Side-chain swaps in an antibody Fv modelled against a TIGR02450 family Trp-rich protein

The target was a small Trp-rich protein of the TIGR02450 family, or possibly one domain of it.

Target sequence: MQSRAIRKLLHSKWTAQQVVDKQKHFIVTKLIEPECPDAPISEVEIEAVMTKRSRIISWRELDNPSHWKRGW

Starting Fv: VH: QVQLVQSGAEVKKPGASVKVSCKGSGYDFLDVAIHWVRQAPGQRLEWIGEIFLLDFVARYNQKFKGRVTLTVDISASTAYMELSSLRSEDTAVYYCARIEKGEESREIWGQGTLVTVSS VL: DVVMTQSPLSLPVTPGEPASISCRSSQSLVSPYGLPSLNWYLQKPGQSPQLLIYGASNRASGVPDRFSGSGSGTDFTLKISRVEAEDVGVYYCMQEFQPPYTFGQGTKVEIK

In silico complex, binder last:
């Protein structure tokens, strides 16, 4: 059973520590449903605010300060 | 100021277990993980594992898999590391660490807990 | 596991002189979103480790600007432009690229 706390990732704001293709500020837009329905959610979709481009990452990567800083 | 305060030193016999606590001042949902690291006398730092606060899933250094358990009690703002089947080579100072919530990212370390395993 | 190799392991220094510590990883630490996942820590005598540098080159909050980090890929360097007495201790590099996260052997910096 996935904790409801994981849903607080939705709409959270993150800053990439290296800017690539004008993509500095991101927002989490989606929790990715795992293929196995009883597996915990491990991935999120993040969207660059400037470009509206999205990609899927492991949300555990948000713990890495070399990659991400919380907030804008 | 935010600090991590760890439980006191322990002396154990081989084969026993130890549980080290790490108390902080309020954990944030987006404070993503609590890490545990140890340092044997005269040796390098060694990562034991991490536990994520959003889903309470732990990841372990395979060296310790089967012997280490990481837990968190959110209501008590306390993380725990339990190491079982202790050996003399487990004698070390054990640290907890986390990214401090707030305006600037900081890494906050506990003061360390000496665990001595001897006959 | 990613192996981290430091040199030198012992570094006696004269106050006011520069110091340089090398760290090599057994594989690239490059990430598409960020700086290399390479951190530097100082452990002063009798204290817990403290973060000095993250992302190979960013100083952590409160770290004096005499500390600087550089490098990419597999080769990284920590420099202290003018060593002070308070800088003594053991310096560790650490990769946070993939679990298990691993540290170098340590470089003991001491005043000669």
């Amino acid at each position: 059973m996935q904790s409801r706390a994981i849903r607080k990732l939705l709409h959270s704001k993150w800053t990439a520590q290296q800017v690539v293709d004008k993509q500095k500020h991101f927002i989490v837009t989606k929790l990715i449903e795992p293929e196995c329905p009883d597996a915990p959610i491990s991935e999120v979709e993040i969207e660059a605010v400037m470009t509206k481009r999205s990609r899927i990452i492991s949300w555990r990567e948000l713990d890495n300060p070399s990659h991400w800083k919380r907030g804008w | 100021q935010v600090q991590l305060v760890q439980s006191g030193a322990e002396v154990k016999k081989p084969g026993a277990s130890v549980k080290v606590s790490c108390k902080g001042s309020g954990y944030d949902f987006l404070d993503v993980a609590i890490h545990w690291v140890r340092q044997a006398p005269g040796q390098r730092l060694e990562w034991i594992g991490e536990i994520f606060l959003l889903d309470f899933v732990a990841r372990y250094n395979q060296k310790f898999k089967g012997r280490v358990t990481l837990t968190v009690d959110i209501s008590a703002s306390t993380a725990y590391m339990e190491l079982s089947s202790l050996r003399s080579e487990d004698t070390a100072v054990y640290y907890c660490a986390r990214i401090e919530k707030g305006e600037e990212s900081r890494e906050i370390w506990g003061q360390g807990t000496l665990v001595t395993v001897s006959s | 596991d990613v192996v981290m190799t430091q040199s030198p392991l012992s570094l006696p220094v004269t106050p006011g002189e520069p110091a340089s510590i090398s760290c090599r990883s057994s594989q690239s630490l490059v990430s598409p979103y960020g700086l290399p996942s390479l951190n530097w820590y100082l452990q002063k005598p009798g204290q817990s480790p403290q973060l000095l540098i993250y992302g190979a080159s960013n100083r952590a909050s409160g770290v004096p600007d005499r500390f600087s980090g550089s490098g990419s890929g597999t080769d990284f360097t920590l420099k202290i432009s003018r060593v002070e007495a308070e800088d003594v201790g053991v310096y560790y590099c650490m990769q946070e690229f993939q679990p298990p996260y691993t540290f170098g052997q340590g470089t003991k910096v001491e005043i000669k």

The site centred on the target's helical stretch from Trp59 to Asp63 and the loop from Asn64 to His67, flanked by the N-terminal helix and a strand carrying Arg70. The heavy chain mainly covered the helices and Arg70, while the light chain lay along the loop. Binder residues carry H: (heavy) or L: (light) and are numbered sequentially along each chain; target residues have no prefix. All structures and binding effects here are computed predictions, not experimental findings.

1. When H:Leu30 to Ser was introduced into the starting design, predicted binding was essentially unchanged. This CDR-H1 leucine had rested against Arg70, whereas serine only grazed Lys8. The hydrogen bond from H:His35 to Asp63 also disappeared. The leucine contact seemed dispensable, and the starting design remained the current lead.

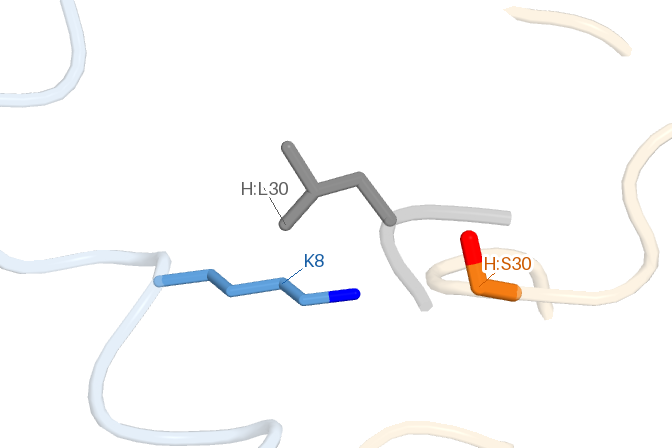
H:Leu30 to Ser near Lys8, the old binder overlaid on the new pose, with the old side chain gray, the new one orange and target residues blue. Here and below, any dashes link polar atoms that lie close in one sampled model; the description keeps to bonds found in a majority of the models.

2. The likely effect of L:Glu96 to Ile, in CDR-L3, was that predicted binding stayed about the same. Isoleucine remained against Asn64 and removed a negative charge near Asp63. A backbone hydrogen bond to Asn64 was lost, while one formed between L:Pro36 and Ser66. These changes may have cancelled, and the swap was not kept.

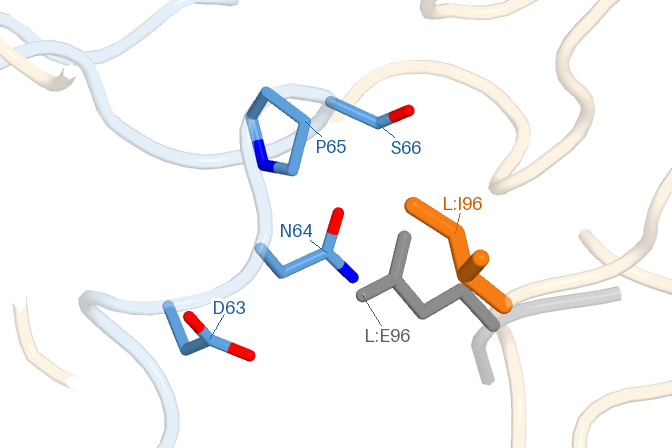
L:Glu96 to Ile beside Asp63, Asn64, Pro65 and Ser66.

3. Introduced into CDR-L1, L:Tyr33 to Val was a neutral change for modelled binding. The ring had lain against Arg55, Ile57 and Trp68, while valine only brushed Gln18, Arg55 and His67. That aromatic packing apparently contributed less than its extent suggested. The current lead kept its tyrosine.

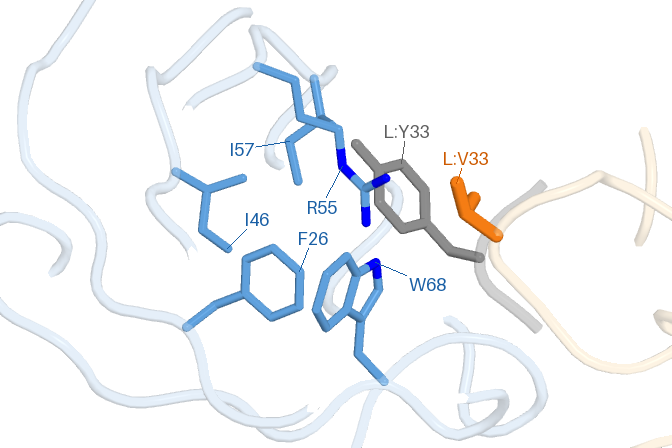
L:Tyr33 to Val with Arg55, Ile57 and Trp68.

4. With H:Asp55 to Glu and L:Pro36 to Gly, predicted affinity fell far below that of the current lead. The CDR-H2 aspartate had touched Trp59 and formed a salt bridge with Arg60; the CDR-L1 proline had skimmed Ser66. The variant could not be placed reliably. A longer acid might misalign the bridge, and glycine might loosen its loop, but neither swap was tested alone.

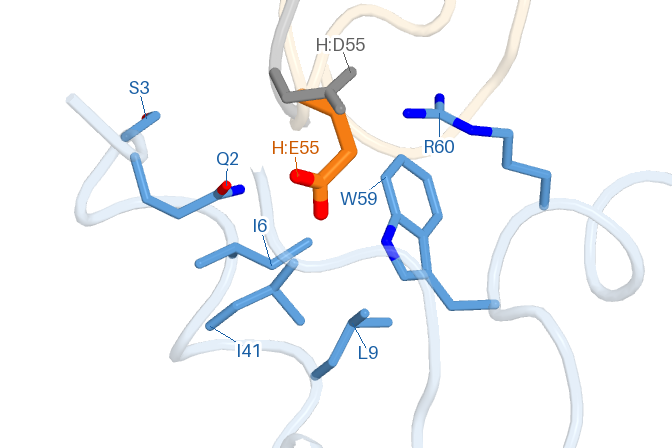
H:Asp55 to Glu near Trp59 and Arg60, the variant overlaid on the earlier pose.

5. When H:Leu54 to Ile was introduced, predicted binding weakened. This CDR-H2 leucine had nestled among Ala5, Ile6, Leu9 and Trp59, with a backbone hydrogen bond to Ser3. The isoleucine complex was too uncertain to read. Since both residues are hydrophobic, the patch probably discriminated by shape, disfavoring a branch close to the backbone.

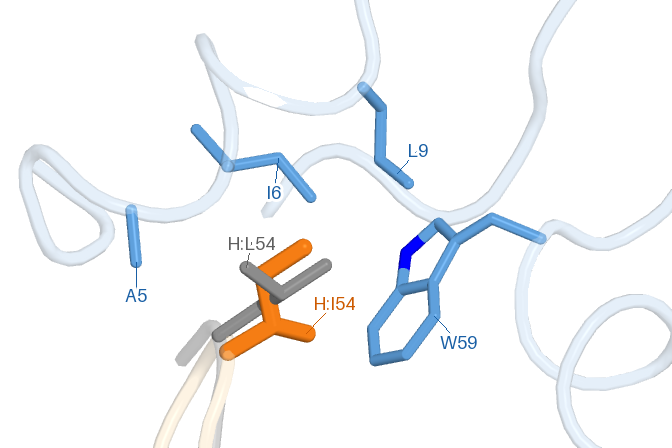
H:Leu54 to Ile among Ala5, Ile6, Leu9 and Trp59.

6. The effect of H:Phe52 to Trp with L:Leu35 to Tyr was that predicted binding became much weaker. The phenylalanine had covered Trp59 and Arg60, and the leucine's main chain had paired with that of Ser66. No dependable arrangement emerged afterwards. Either larger side chain could have crowded the interface.

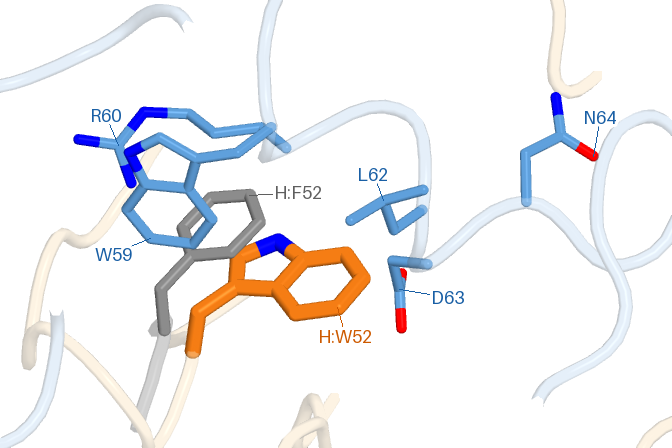
H:Phe52 to Trp near Trp59, Arg60 and Asp63, the variant overlaid on the earlier pose.

7. Introduced into CDR-H1, H:Ala33 to Tyr was a severe setback for predicted binding. Alanine had sat close enough to Asp63 for a backbone hydrogen bond. The variant's position was unresolved, but the simplest reading was that so close an approach left no room for a phenol ring.

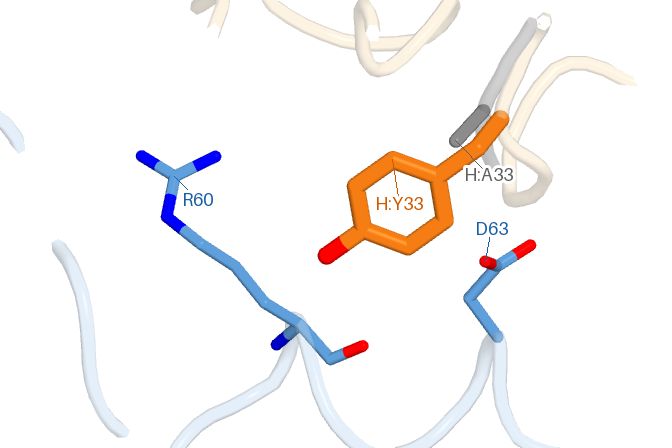
H:Ala33 to Tyr beside Arg60 and Asp63, the variant overlaid on the earlier pose.

8. With L:Tyr54 to Ile and L:Gly55 to Gln, computed affinity dropped sharply relative to the current lead. The framework tyrosine had leaned on Pro65, and the adjacent CDR-L2 glycine had made a backbone hydrogen bond to Ser66. No trustworthy complex remained to inspect. Losing the ring against proline or adding bulk at the glycine could each have hurt.

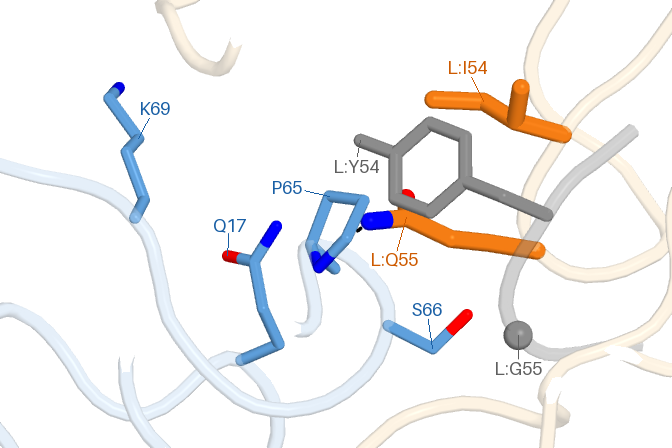
L:Tyr54 to Ile and L:Gly55 to Gln with Gln17, Pro65, Ser66 and Lys69.

9. When H:Asp31 to Ser and H:Glu50 to Leu were introduced together, modelled binding weakened. The aspartate had only grazed Arg70, and the glutamate had sat near the like-charged Asp63. Removing that apparent repulsion did not rescue the pair, and with the new geometry uncertain, the contacts did not explain why.

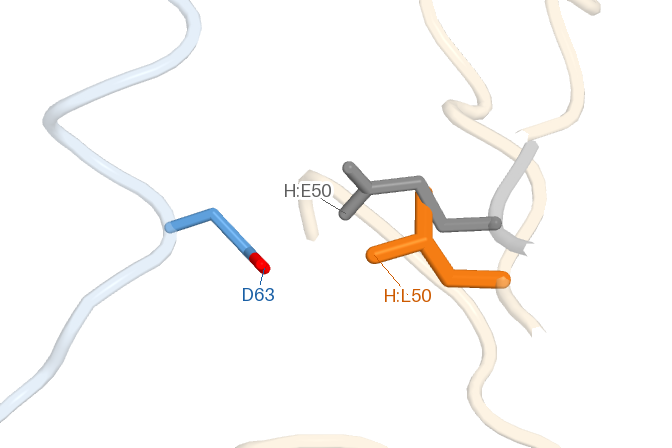
H:Glu50 to Leu beside Asp63.

10. The effect of L:Tyr33 to His with L:Gly55 to Ser was that computed binding became far weaker. The fate of the ring's packing and the glycine's bond to Ser66 could not be read from the model. Because L:Tyr33 had tolerated valine, and step 8 had also replaced L:Gly55, suspicion fell on losing the glycine, though no variant isolated it.

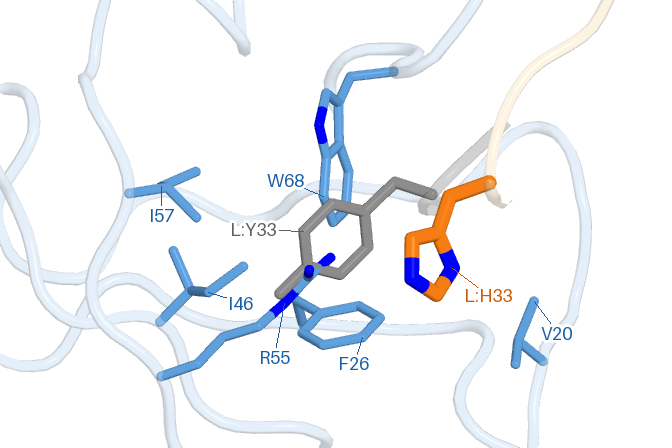
L:Tyr33 to His with Arg55, Ile57 and Trp68.

11. Introduced together, H:Ile99 to Tyr and L:Glu96 to Met were an improvement for predicted binding. In CDR-H3, tyrosine met Pro65 as isoleucine had. Methionine removed the negative charge near Asp63, kept the backbone hydrogen bond to Asn64 and lay along Asp63, Asn64 and Pro65. L:Pro36 also gained a backbone bond to Ser66. Given step 2, charge removal alone was probably insufficient; the flexible methionine, the new ring or both may have fitted better. Both swaps entered the current lead.

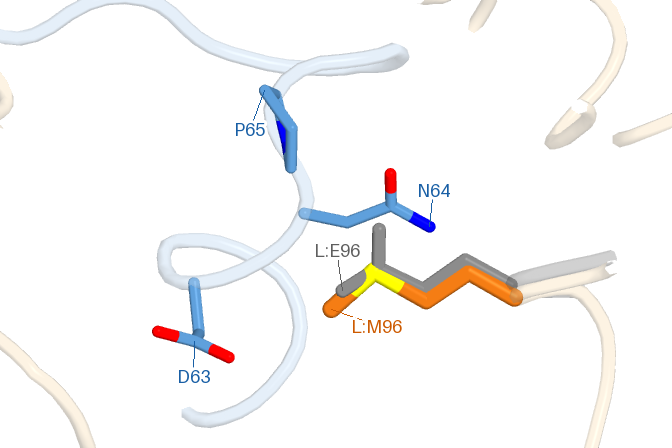
L:Glu96 to Met beside Asp63, Asn64 and Pro65.

12. With H:Phe52 to Gly, predicted affinity was lower than for the current lead. Glycine scarcely reached Trp59 and Arg60, H:Val57 came away from Arg60, and H:Ala33 lost its bond to Asp63. A new salt bridge from H:Glu50 to Arg60 apparently could not make up for the missing ring.

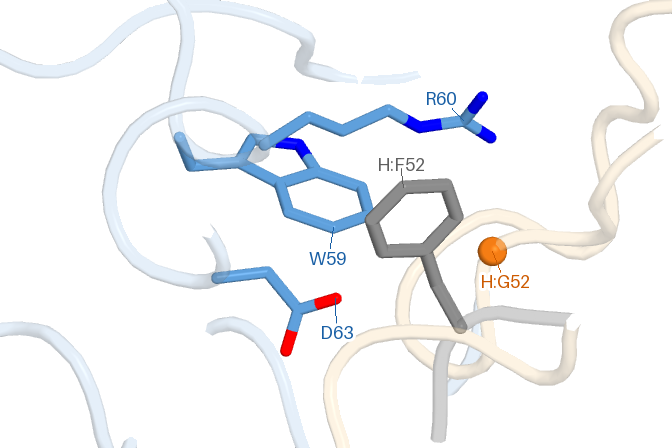
H:Phe52 to Gly with Trp59, Arg60 and Asp63.

13. When L:Ser31 to Lys was introduced into CDR-L1, computed binding stayed about the same. Lysine remained against His67 but traded serine's hydrogen bond there for a salt bridge with Glu61. Nearby, L:Tyr33 left Ile57, Glu61 and His67 for Ala16, Gln17 and Gln18. It looked like an even exchange, and serine was retained.

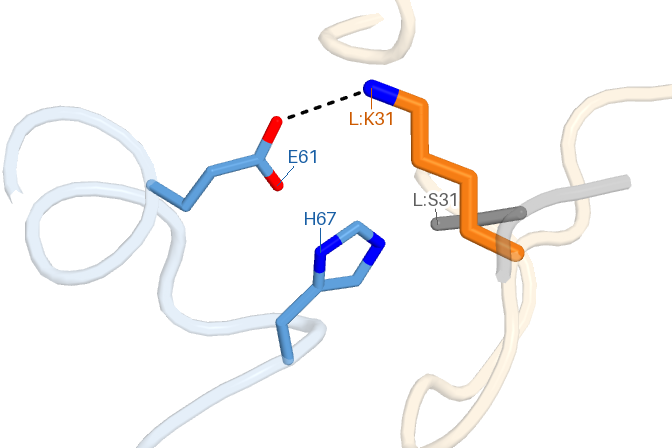
L:Ser31 to Lys with Glu61 and His67.

14. The effect of H:Asp28 to Thr with H:Lys101 to Leu was that predicted binding weakened greatly. Both original residues had engaged Arg70, the CDR-H1 aspartate through a salt bridge and the CDR-H3 lysine through packing. The variant gave no credible complex. Disturbing both contacts with that arginine was a plausible cause, but their shares could not be separated.

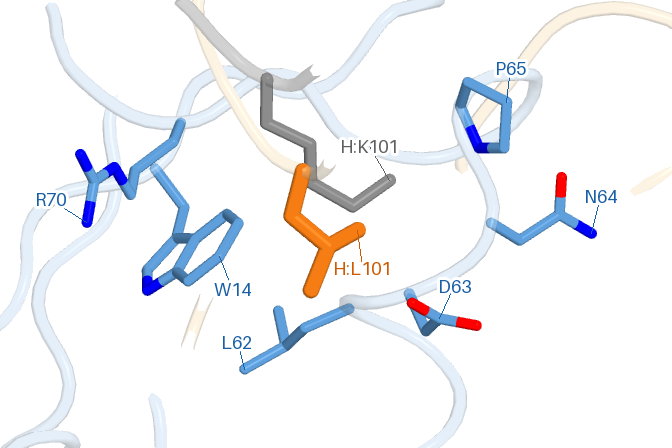
H:Lys101 to Leu with Trp14, Leu62, Pro65 and Arg70.

15. Introduced into CDR-L1, L:Leu35 to Ser was a setback for modelled binding. In the current lead, leucine had lain against Gln17 and Gln18 while pairing its backbone with Ser66. Serine made only a backbone hydrogen bond to Gln18. L:Pro36 lost its bond to Ser66 and L:Ser37 its bond to Asn64. Despite new contacts elsewhere, including L:Asn39 with Ser66, the result suggested that leucine helped hold this loop in register.

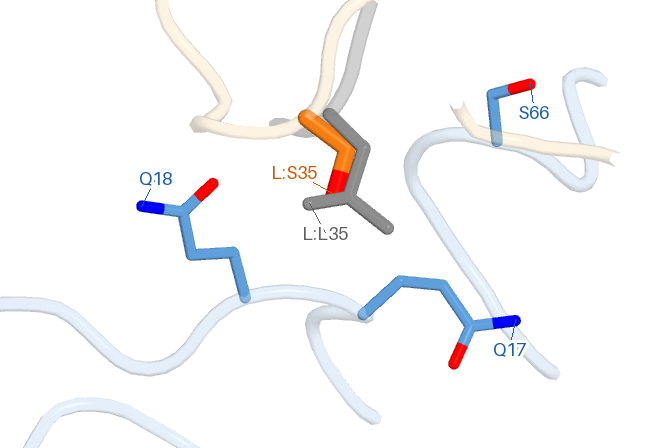
L:Leu35 to Ser with Gln17, Gln18 and Ser66.

16. With H:Val32 to Leu, predicted affinity rose above that of the current lead, and the swap was carried forward. Valine had contacted Trp59, Leu62 and Asp63, yet leucine held only Asp63 in this model, so direct packing did not explain the gain. Its neighbour H:Asp31 formed a salt bridge with Arg70, perhaps reflecting a better seated CDR-H1, although that bridge had also appeared in step 15.

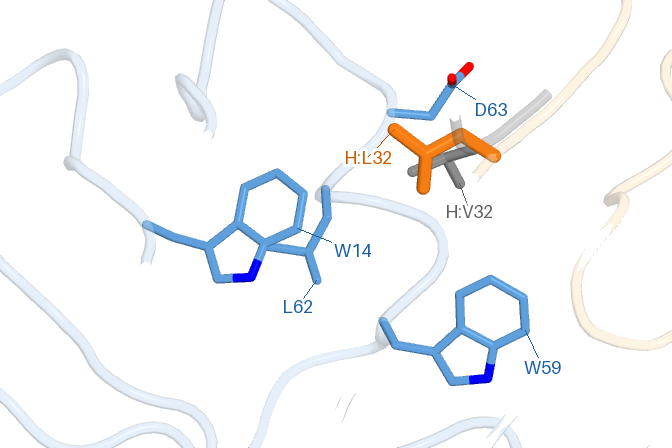
H:Val32 to Leu with Trp14, Trp59, Leu62 and Asp63.

17. When H:Ser105 to Val was introduced into CDR-H3, predicted binding improved, and the variant became the current lead. Serine had made no lasting contact, and valine only brushed Gln17 and Pro65. However, H:Lys101 exchanged its packing against Arg70 for a main-chain hydrogen bond with it and settled against Pro65, while H:Glu103 gained a backbone bond to Lys69. Valine may have acted indirectly by shaping the loop.

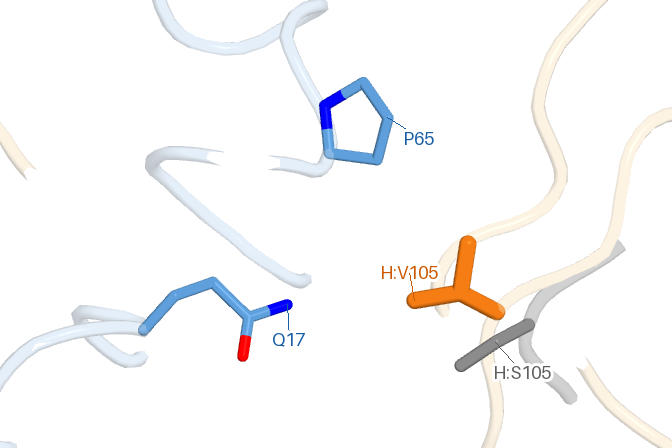
H:Ser105 to Val near Gln17 and Pro65.

18. The likely effect of H:Arg59 to His was that modelled binding hardly changed. Both residues made only glancing contact with Arg60, consistent with a peripheral position in CDR-H2. L:Ser31 lost its packing against His67 at no evident cost, and the swap was not kept.

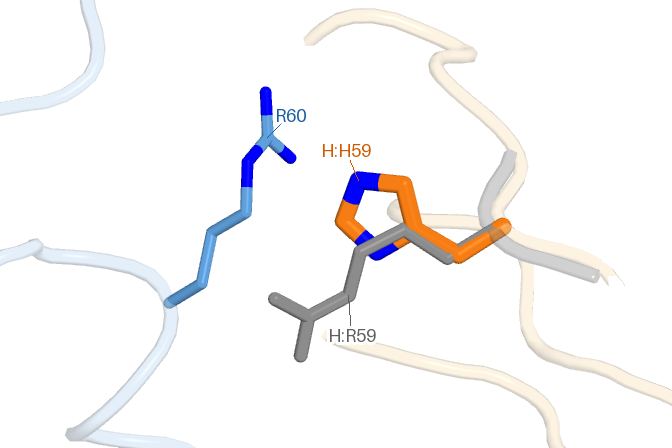
H:Arg59 to His beside Arg60.

The best design overall came from step 17 and was predicted to bind far better than the start, with a confidently modelled interface. It combined H:Val32 to Leu, H:Ile99 to Tyr, H:Ser105 to Val and L:Glu96 to Met.

Final Fv: VH: QVQLVQSGAEVKKPGASVKVSCKGSGYDFLDLAIHWVRQAPGQRLEWIGEIFLLDFVARYNQKFKGRVTLTVDISASTAYMELSSLRSEDTAVYYCARYEKGEEVREIWGQGTLVTVSS VL: DVVMTQSPLSLPVTPGEPASISCRSSQSLVSPYGLPSLNWYLQKPGQSPQLLIYGASNRASGVPDRFSGSGSGTDFTLKISRVEAEDVGVYYCMQMFQPPYTFGQGTKVEIK

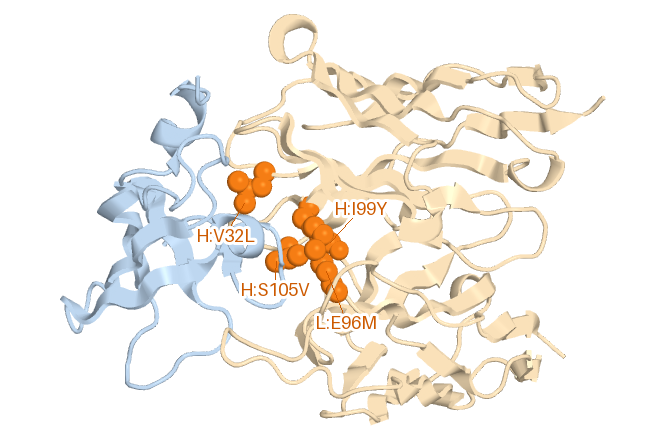
The whole final complex, with the target pale blue, the binder pale orange and side chains that differ from the start as orange spheres.

Over the target's helices, the predictions favored hydrophobic side chains of particular shapes: H:Leu54 among Ala5, Ile6, Leu9 and Trp59, the H:Phe52 ring over Trp59 and Arg60, and H:Leu32, which reached Trp59, Leu62 and Asp63 in the final model. Acids met the flanking arginines, H:Asp55 at Arg60 and H:Asp28 and H:Asp31 at Arg70, whose backbone also paired with H:Lys101.

Along the target's loop, they favored H:Tyr99 and L:Tyr54 around Pro65 together with an uncharged, flexible L:Met96. L:Leu35 appeared to support the hydrogen bonds to Asn64 and Ser66, and H:Val105 was preferred to serine at the interface edge. H:Leu30, H:Arg59, L:Ser31 and L:Tyr33 each tolerated a replacement.

The predictions argued against bulk at H:Ala33, isoleucine at H:Leu54, and stripping down H:Phe52 or L:Leu35. On the less certain evidence of paired swaps, they also favored leaving L:Gly55 without a side chain, not enlarging H:Phe52 or L:Leu35, and preserving the charged residues facing Arg60 and Arg70.